The target is a CBM2 domain-containing protein from Actinomycetes.

Target sequence: MSLNSWNGGFVATVTVTAGSSGTNGWTVSMTLPSGATITNTWNAQASGTSGAVRFTNVSYNGRIAAGQSTQFGFQGTGSATGMTPSCTAS

Starting antibody Fv, numbered sequentially along each chain: VH: EVQLVESGGGLVKPGGSLKLSCAASGFTFSNNWMSWVRQTPEKRLEWVAMILNNGGRTYYPDSVKGRFTISRDNAKNTLYLQMSSLRSEDTAMYYCARKDPDKGFDYWGQGTLVTVSA VL: DIQMTQSPASQSASLGESVTITCLASQTVFHRLAWYQQKPGKSPQLLIYAASMLADGVPSRFSGSGSGTKFSFKISSLQAEDFVSYYCQQNDWFSATFGGGTKLEIK

The predicted pose of the binder on its target:
């Protein structure tokens, strides 16, 4: 995960890398810090805008060959420091 | 209907300055990333500036960094490009474009011509 | 920076034929690749995004494929209005690079 922050805002880029089995869908979970709110998400669907959020693949990026990657991103307000993503493949 | 209308182009001498404007309508300007893209006489397309929806970040390629400044006035739905230290290679049609992080440049204006010549 | 190499620079074809245009990226752009059409005297118009997704209102004879570093754009059953210029573009969030363009000419 890469985070680009300024006073009152941030942009995050998340790289999803398939393991030895590849993926046919993925979910990335994370908890946003208090006061952080997502305002826009791209190349993924977000389950909500604050607190515990899940990001799921869109129609064209859920299938990832073994060892390959895709990316998604989101923009928000507040501070996003301390986020730790976890990923689940299907 | 989304409309982007550029203005402020013209003839300028090398080393000179020029400020372009883009009037936006038909969408919520303050929710959208905006960009300037130019097309040279050789028909090459080059992105030259981008600005996030609240103006918190701006981005430039090395070819114009330090010489061009993108800005926006969300209350007036207007995008700007301040150009300085202009060179002959900056001669181009300058397009105002909306930048969509999923799609790319999904709406373009008609362009305004900038000619840099002695 | 990511460099985009588009080929061919020009292509002749007849009505009803199919053509394929290729773009190569100097590093992976994942699926973030767009294709644009530009008619003479007009600004570019988005045709395809995310390598393969048709923009709204674009005819199905246009298609795109590829991921990573190699991308293809195809026009099936060429019509008279298709003999114009085409550009690829890597669609990074914070930058963009265009291919050199392809001019499609009627034979």
């Amino acid at each position: 995960m890469s985070l680009n922050s300024w006073n009152g805002g941030f942009v995050a880029t998340v790289t999803v890398t398939a393991g030895s089995s590849g993926t046919n869908g993925w979910t990335v979970s994370m908890t946003l810090p208090s006061g952080a709110t997502i305002t826009n998400t791209w190349n993924a669907q977000a389950s909500g805008t604050s607190g515990a959020v899940r990001f799921t693949n869109v129609s064209y990026n859920g299938r990832i060959a073994a060892g390959q990657s895709t990316q998604f991103g989101f923009q928000g307000t507040g501070s996003a420091t301390g986020m730790t993503p976890s990923c689940t493949a299907s | 209907e989304v409309q982007l209308v550029e203005s402020g182009g013209g003839l300028v001498k090398p080393g000179g300055s020029l400020k372009l404007s883009c009037a936006a309508s038909g969408f919520t300007f303050s929710n959208n990333w905006m960009s300037w893209v130019r097309q040279t006489p050789e028909k090459r397309l080059e992105w030259v500036a981008m600005i996030l929806n609240n103006g918190g970040r701006t981005y430039y390629p090395d070819s114009v960094k330090g010489r061009f400044t993108i800005s926006r006035d969300n209350a007036k739905n207007t995008l700007y490009l301040q150009m300085s230290s202009l060179r002959s290679e900056d001669t181009a049609m300058y397009y105002c474009a909306r930048k969509d992080p999923d799609k790319g440049f999904d709406y373009w204006g008609q362009g305004t011509l900038v000619t840099v010549s002695a | 920076d990511i460099q985009m190499t588009q080929s061919p620079a020009s292509q002749s074809a007849s009505l009803g034929e199919s053509v394929t245009i290729t773009c190569l990226a100097s590093q992976t752009v994942f699926h973030r690749l767009a294709w644009y059409q530009q008619k003479p005297g007009k600004s570019p118009q988005l045709l395809i995004y995310a390598a393969s997704m048709l923009a709204d209102g674009v005819p199905s004879r246009f298609s795109g494929s590829g991921s990573g570093t190699k991308f293809s754009f195809k026009i099936s059953s060429l019509q008279a209005e298709d003999f114009v210029s085409y550009y690829c573009q890597q669609n990074d969030w914070f930058s963009a690079t265009f291919g050199g363009g392809t001019k499609l000419e009627i034979k």

All structures and binding outcomes here were computed, and none was measured.

Round 1, heavy Trp33→Phe, gave a predicted gain. The tryptophan in CDR-H1 had packed against target Trp42 and hydrogen-bonded to target Gln75. Phenylalanine kept the packing without the bond, while heavy Asp102 and light Trp93 each gained a hydrogen bond to target Asn43. The smaller ring may have let the neighbouring loops settle more closely. Phe33 entered the baseline.

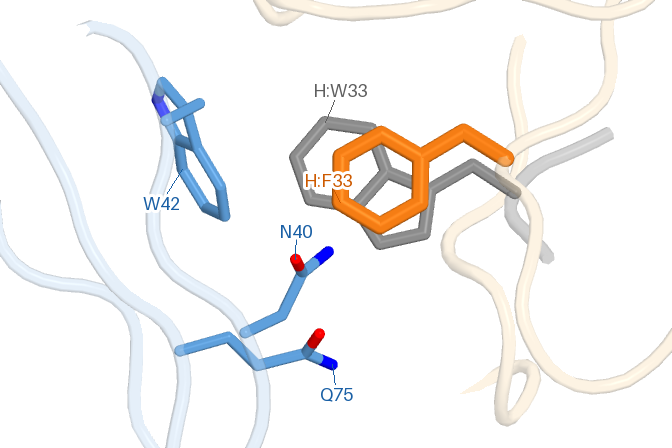
Heavy Trp33→Phe beside target Asn40, Trp42 and Gln75, with the old side chain gray, the new one orange and target residues blue. These views use one predicted model apiece and draw its polar contacts as dashes; the discussion ignores those that don't recur across predictions.

Round 2, heavy Asn53→Lys/Gly56→Ser/Asp102→Thr with light Tyr49→Val, scored far below the baseline. The model could not place the antibody with confidence, so the new contacts were unknown. Heavy Asn53 had bonded to target Gln75, and heavy Asp102 had engaged target Trp42 and Asn43, whereas the other two residues only grazed the surface. Disturbing both polar anchors was a plausible cause, and the set was dropped.

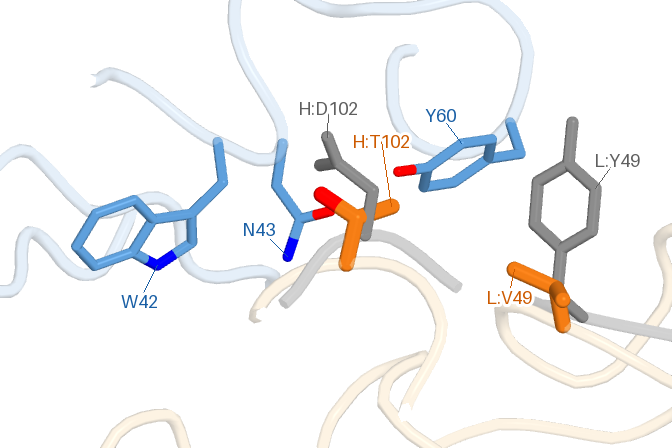
Heavy Asp102→Thr and light Tyr49→Val with target Trp42, Asn43 and Tyr60.

In round 3, heavy Gly56→Leu scored level with the baseline. Leucine packed against target Trp6, which the CDR-H2 glycine had only brushed. There was evidently room for a hydrophobic side chain, but the added contact brought no predicted benefit, and glycine stayed.

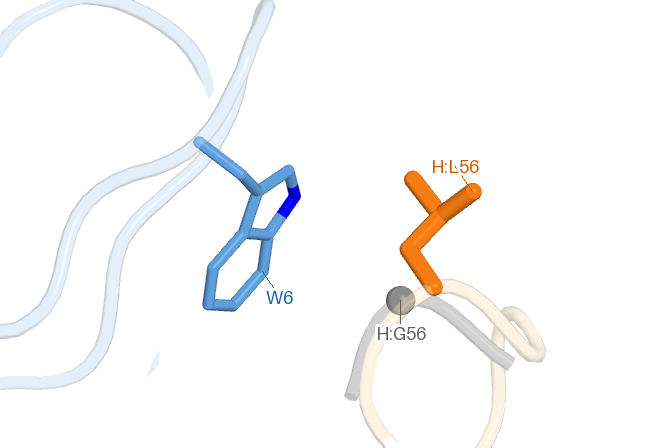
Heavy Gly56→Leu next to target Trp6.

Round 4 combined heavy Arg57→Thr with light His31→Arg/Phe94→Arg, for a large predicted loss. No reliable binding arrangement emerged. Heavy Arg57 had lain against target Trp6 and bonded to target Asn4 and the Ser5 backbone, a reach threonine probably could not match. Light His31 had made little contact, but light Phe94 had covered target Val11 and Trp42, a nonpolar patch likely to disfavor a charge. Blame could not be apportioned, and none was kept.

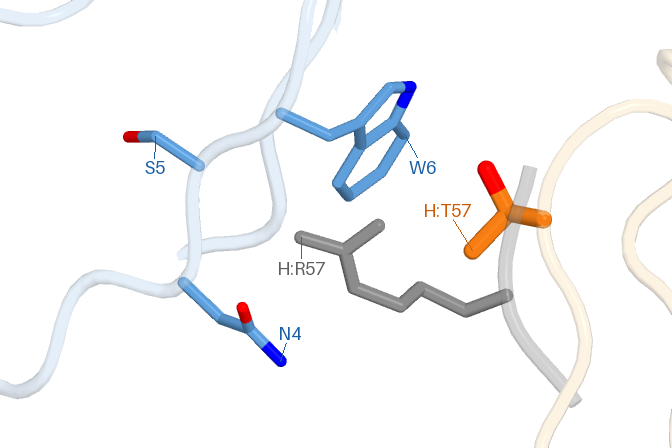
Heavy Arg57→Thr near target Asn4, Ser5 and Trp6.

With heavy Pro101→Arg in round 5, the antibody was less likely to bind, by the model. Proline in CDR-H3 had packed on target Trp42. Arginine did so too, and added packing and a hydrogen bond with target Asn40, so the contacts did not explain the loss. Proline, which was retained, may have helped hold the loop in shape.

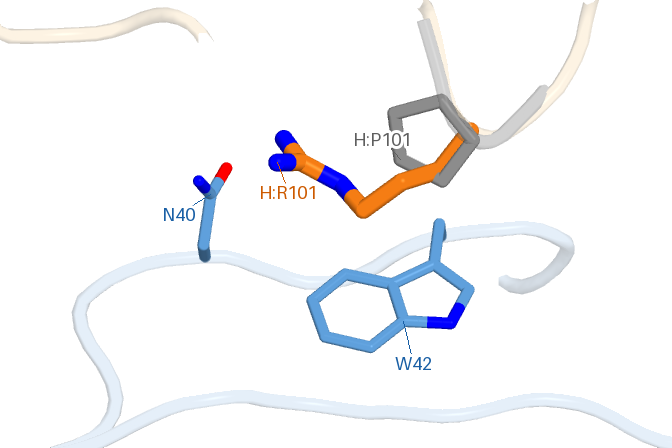
Heavy Pro101→Arg with target Asn40 and Trp42.

Round 6, heavy Asn31→Lys/Arg57→Tyr with light Trp93→Phe, was superior by the score. Heavy position 31 made no lasting contact in either form. Heavy Tyr57 kept the packing on target Trp6 but gave up arginine's hydrogen bonds. In CDR-L3, Trp93 had spread across target Thr13, Trp42, Asn43 and Gln71 to Gly73, whereas Phe93 rested on target Val11 and Trp42. Light position 93 and heavy Asp102 each lost a bond to target Asn43. Aromatic rings may have suited the two target tryptophans, but the reduced contacts offered no clear explanation. All three mutations were carried forward.

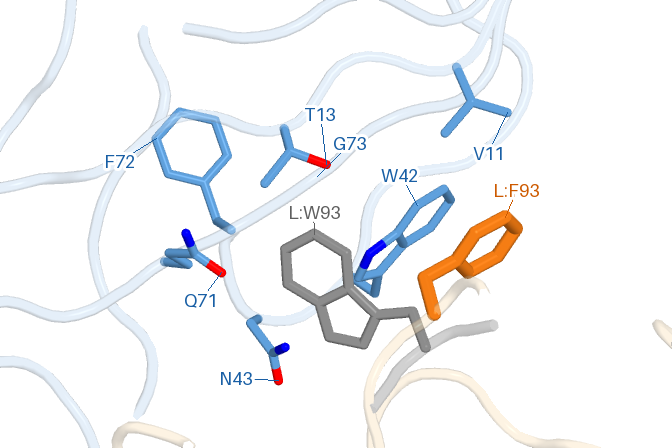
Light Trp93→Phe among target Val11, Thr13, Trp42, Asn43, Gln71, Phe72 and Gly73.

Round 7, heavy Asn53→Asp/Tyr57→Arg with light Arg32→Asn/Met53→Gln, brought a predicted loss. Heavy Asp53 no longer bonded to target Gln75, and heavy Phe33 lost its packing on target Trp42. Light position 32 moved its hydrogen bond from target Gln71 to Asn43, while heavy Arg57 and light Gln53 preserved the packing on target Trp6 and Tyr60, respectively. The two lost heavy-chain contacts were likely contributors, and the baseline stood.

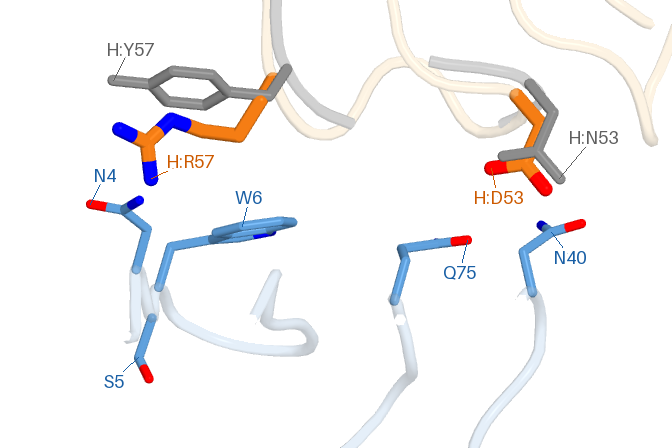
Heavy Tyr57→Arg/Asn53→Asp with target Asn4, Ser5, Trp6, Asn40 and Gln75.

Heavy Leu52→Tyr/Asn54→Arg/Tyr57→Phe and light Phe93→Met, in round 8, proved far inferior by the score. Heavy position 52 shifted from target Trp6 to Val11, and light Met93 kept target Trp42 but lost Val11. Heavy Phe57 packed on target Asn4 and Trp6, while heavy position 54 remained peripheral. The bulkier Tyr52 may have disturbed the fit of CDR-H2, although no mutation was isolated. All four were discarded.

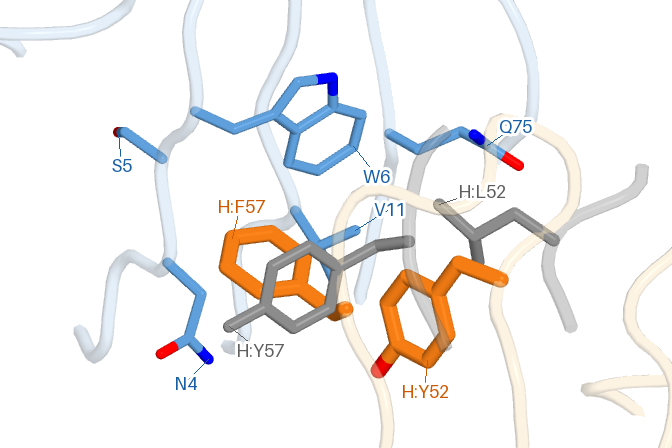
Heavy Tyr57→Phe/Leu52→Tyr around target Asn4, Ser5, Trp6, Val11 and Gln75.

Round 9 tested heavy Asn53→Glu, and binding became much less likely, by the model. The hydrogen bond to target Gln75 disappeared, leaving glutamate in glancing contact with target Thr39, Asn40 and Gln75. Aspartate had lost the same bond in round 7. Asparagine can both donate and accept hydrogen bonds while a carboxylate only accepts, which suggested that this site preferred a neutral amide. Asn53 stayed.

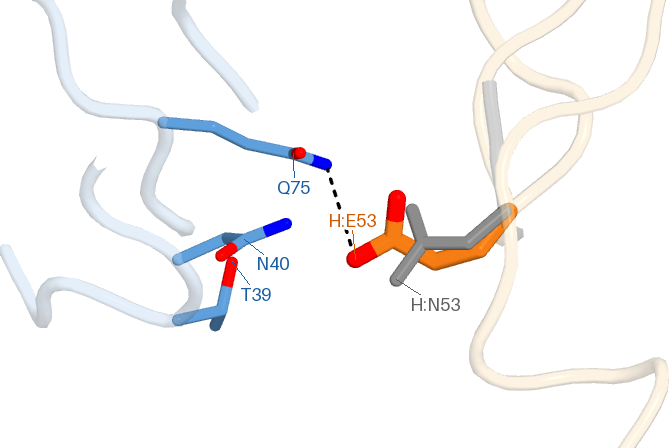
Heavy Asn53→Glu beside target Thr39, Asn40 and Gln75.

In round 10, heavy Gly56→Leu with light Phe30→His/His31→Asn scored below the baseline. Heavy Leu56 again packed on target Trp6, and light position 31 stayed marginal. In CDR-L1, Phe30 had covered target Ser69, Thr70 and Gln71, but His30 lost Thr70 without forming a hydrogen bond. Elsewhere, heavy Tyr57 and Tyr59 picked up target Asn4, heavy Phe33 lost target Gln75, and light Phe93 traded target Val11 for Thr13. These mixed changes pointed to no single cause, and the set was not kept.

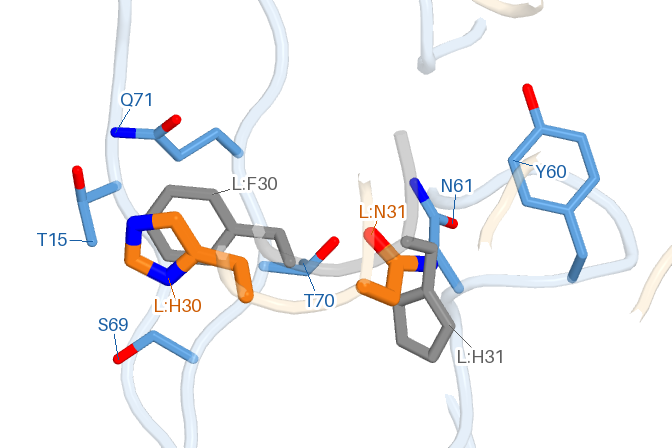
Light Phe30→His/His31→Asn near target Tyr60, Asn61, Ser69, Thr70 and Gln71.

Heavy Asp102→Thr, alone in round 11, was inferior by the score. Aspartate had packed on target Trp42 and bonded to target Tyr60 and the Asn43 backbone. Threonine bonded to Asn43 and packed on Tyr60 but no longer lay against Trp42, and new packing of heavy Leu52 on target Val11 did not compensate. The carboxylate seemed better shaped to bridge this site, and it remained.

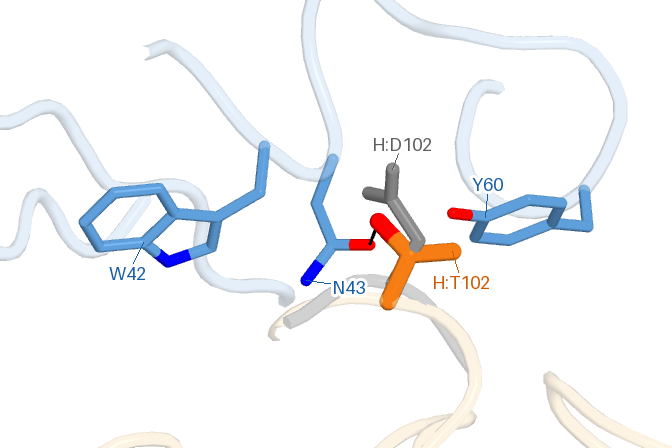
Heavy Asp102→Thr with target Trp42, Asn43 and Tyr60.

A predicted loss followed heavy Tyr57→Arg/Pro101→Ile with light Phe93→Val in round 12. Heavy Arg57 held target Trp6 and regained the bond to the target Ser5 backbone. Heavy Ile101 and light Val93 both still met target Trp42, but Val93 lost target Val11, and heavy Phe33 came away from Trp42. Replacing two rings with branched side chains may have loosened the cluster around that tryptophan. The baseline was unchanged.

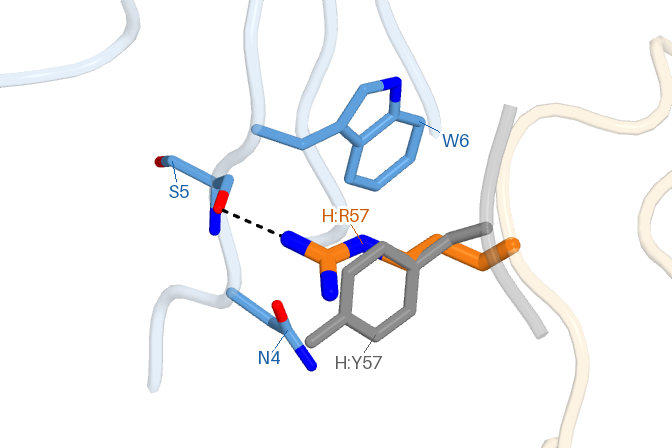
Heavy Tyr57→Arg near target Asn4, Ser5 and Trp6.

Round 13, heavy Asp100→Asn with light Phe30→His/Arg32→Gln/Ala55→Glu, scored above the baseline. Light His30 now kept the packing along target Ser69 to Gln71 and bonded to both the side chain and backbone of Ser69, a natural role for a polar ring. Light Gln32 gave up arginine's bond to target Gln71, and neither heavy position 100 nor light position 55 made steady contact. Heavy Tyr57 and Tyr59 engaged target Asn4, and heavy Leu52 took up target Val11 as light Phe93 left it; heavy Phe33 lost target Gln75. Given round 10, any benefit from histidine probably depended on its neighbours. All four joined the baseline.

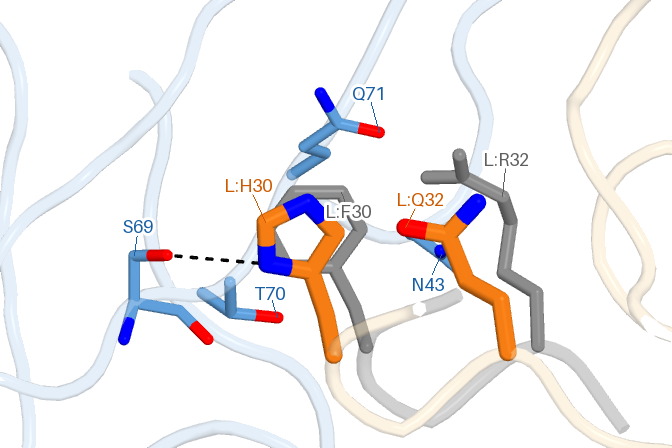
Light Phe30→His/Arg32→Gln with target Asn43, Ser69, Thr70 and Gln71.

Round 14, heavy Tyr57→Arg with light His30→Phe/Met53→Gln, produced no clear predicted change. Light Phe30 kept the packing but lost the bonds to target Ser69, and light Gln53 still lay on target Tyr60. Heavy Arg57 bonded to target Asn4 and the Ser5 backbone, while heavy Tyr59 lost its Asn4 bond and heavy Phe33 regained target Gln75. Either the changes offset one another or these positions tolerated both options. The baseline was retained.

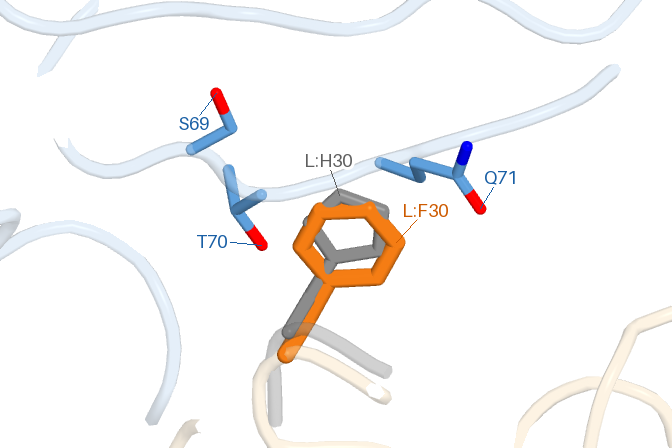
Light His30→Phe along target Ser69, Thr70 and Gln71.

Round 15, heavy Phe33→Leu/Gly56→Val/Asp102→Tyr with light Phe94→Leu, scored far below the baseline. The model settled on no dependable complex. Apart from the peripheral heavy Gly56, every replaced residue had packed on target Trp42, and heavy Asp102 had also bonded to the target Asn43 backbone. Altering so much around one tryptophan probably dismantled the core of the interface, and the mutations were rejected.

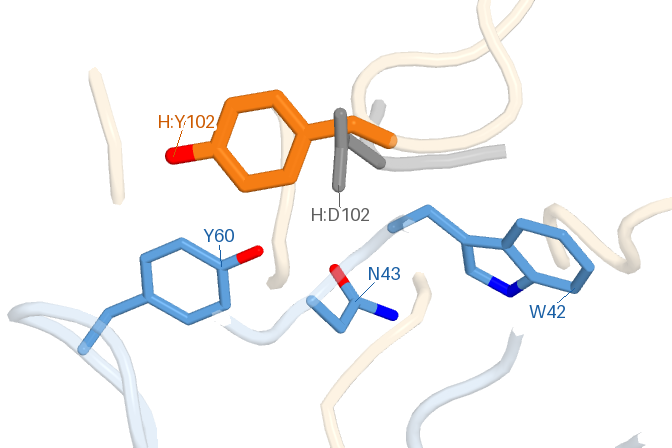
Heavy Asp102→Tyr beside target Trp42, Asn43 and Tyr60.

The best design was the round 13 baseline, far superior to the start by the score, with a moderately confident predicted interface. It carried heavy Lys31, Phe33, Tyr57 and Asn100, and light His30, Gln32, Glu55 and Phe93.

Final sequence: VH: EVQLVESGGGLVKPGGSLKLSCAASGFTFSKNFMSWVRQTPEKRLEWVAMILNNGGYTYYPDSVKGRFTISRDNAKNTLYLQMSSLRSEDTAMYYCARKNPDKGFDYWGQGTLVTVSA VL: DIQMTQSPASQSASLGESVTITCLASQTVHHQLAWYQQKPGKSPQLLIYAASMLEDGVPSRFSGSGSGTKFSFKISSLQAEDFVSYYCQQNDFFSATFGGGTKLEIK

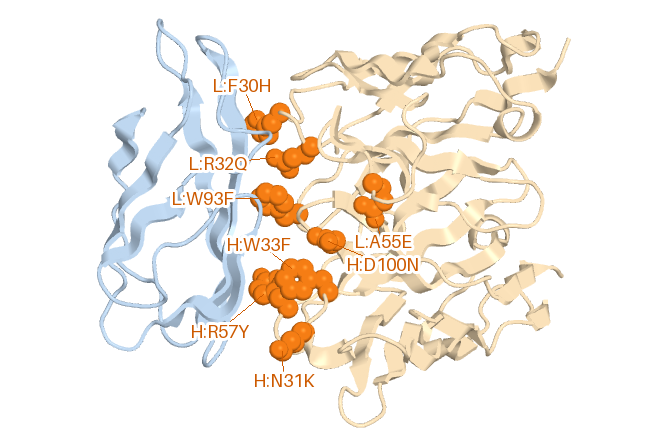
The final complex, with the target pale blue, the antibody pale orange and side chains that differ from the start as orange spheres.

Overall, the predictions favored surrounding target Trp42 with compact rings: heavy Phe33 and Pro101, and light Phe93 and Phe94. Single mutations supported the two heavy residues, while the light pair was judged only in combinations. They also favored aspartate at heavy 102, reaching the target Asn43 backbone, and asparagine at heavy 53, facing target Gln75. Target Trp6 was served by heavy Leu52 and a large side chain, tyrosine or arginine, at heavy 57, with heavy Tyr59 bonding to target Asn4. Target Ser69 to Gln71 accommodated histidine or phenylalanine at light 30, and light Ala50 and Met53 covered target Tyr60. The predictions argued against a charge at heavy 53, arginine at heavy 101, threonine at heavy 102, and exchanging several rings around target Trp42 for non-aromatic side chains at once.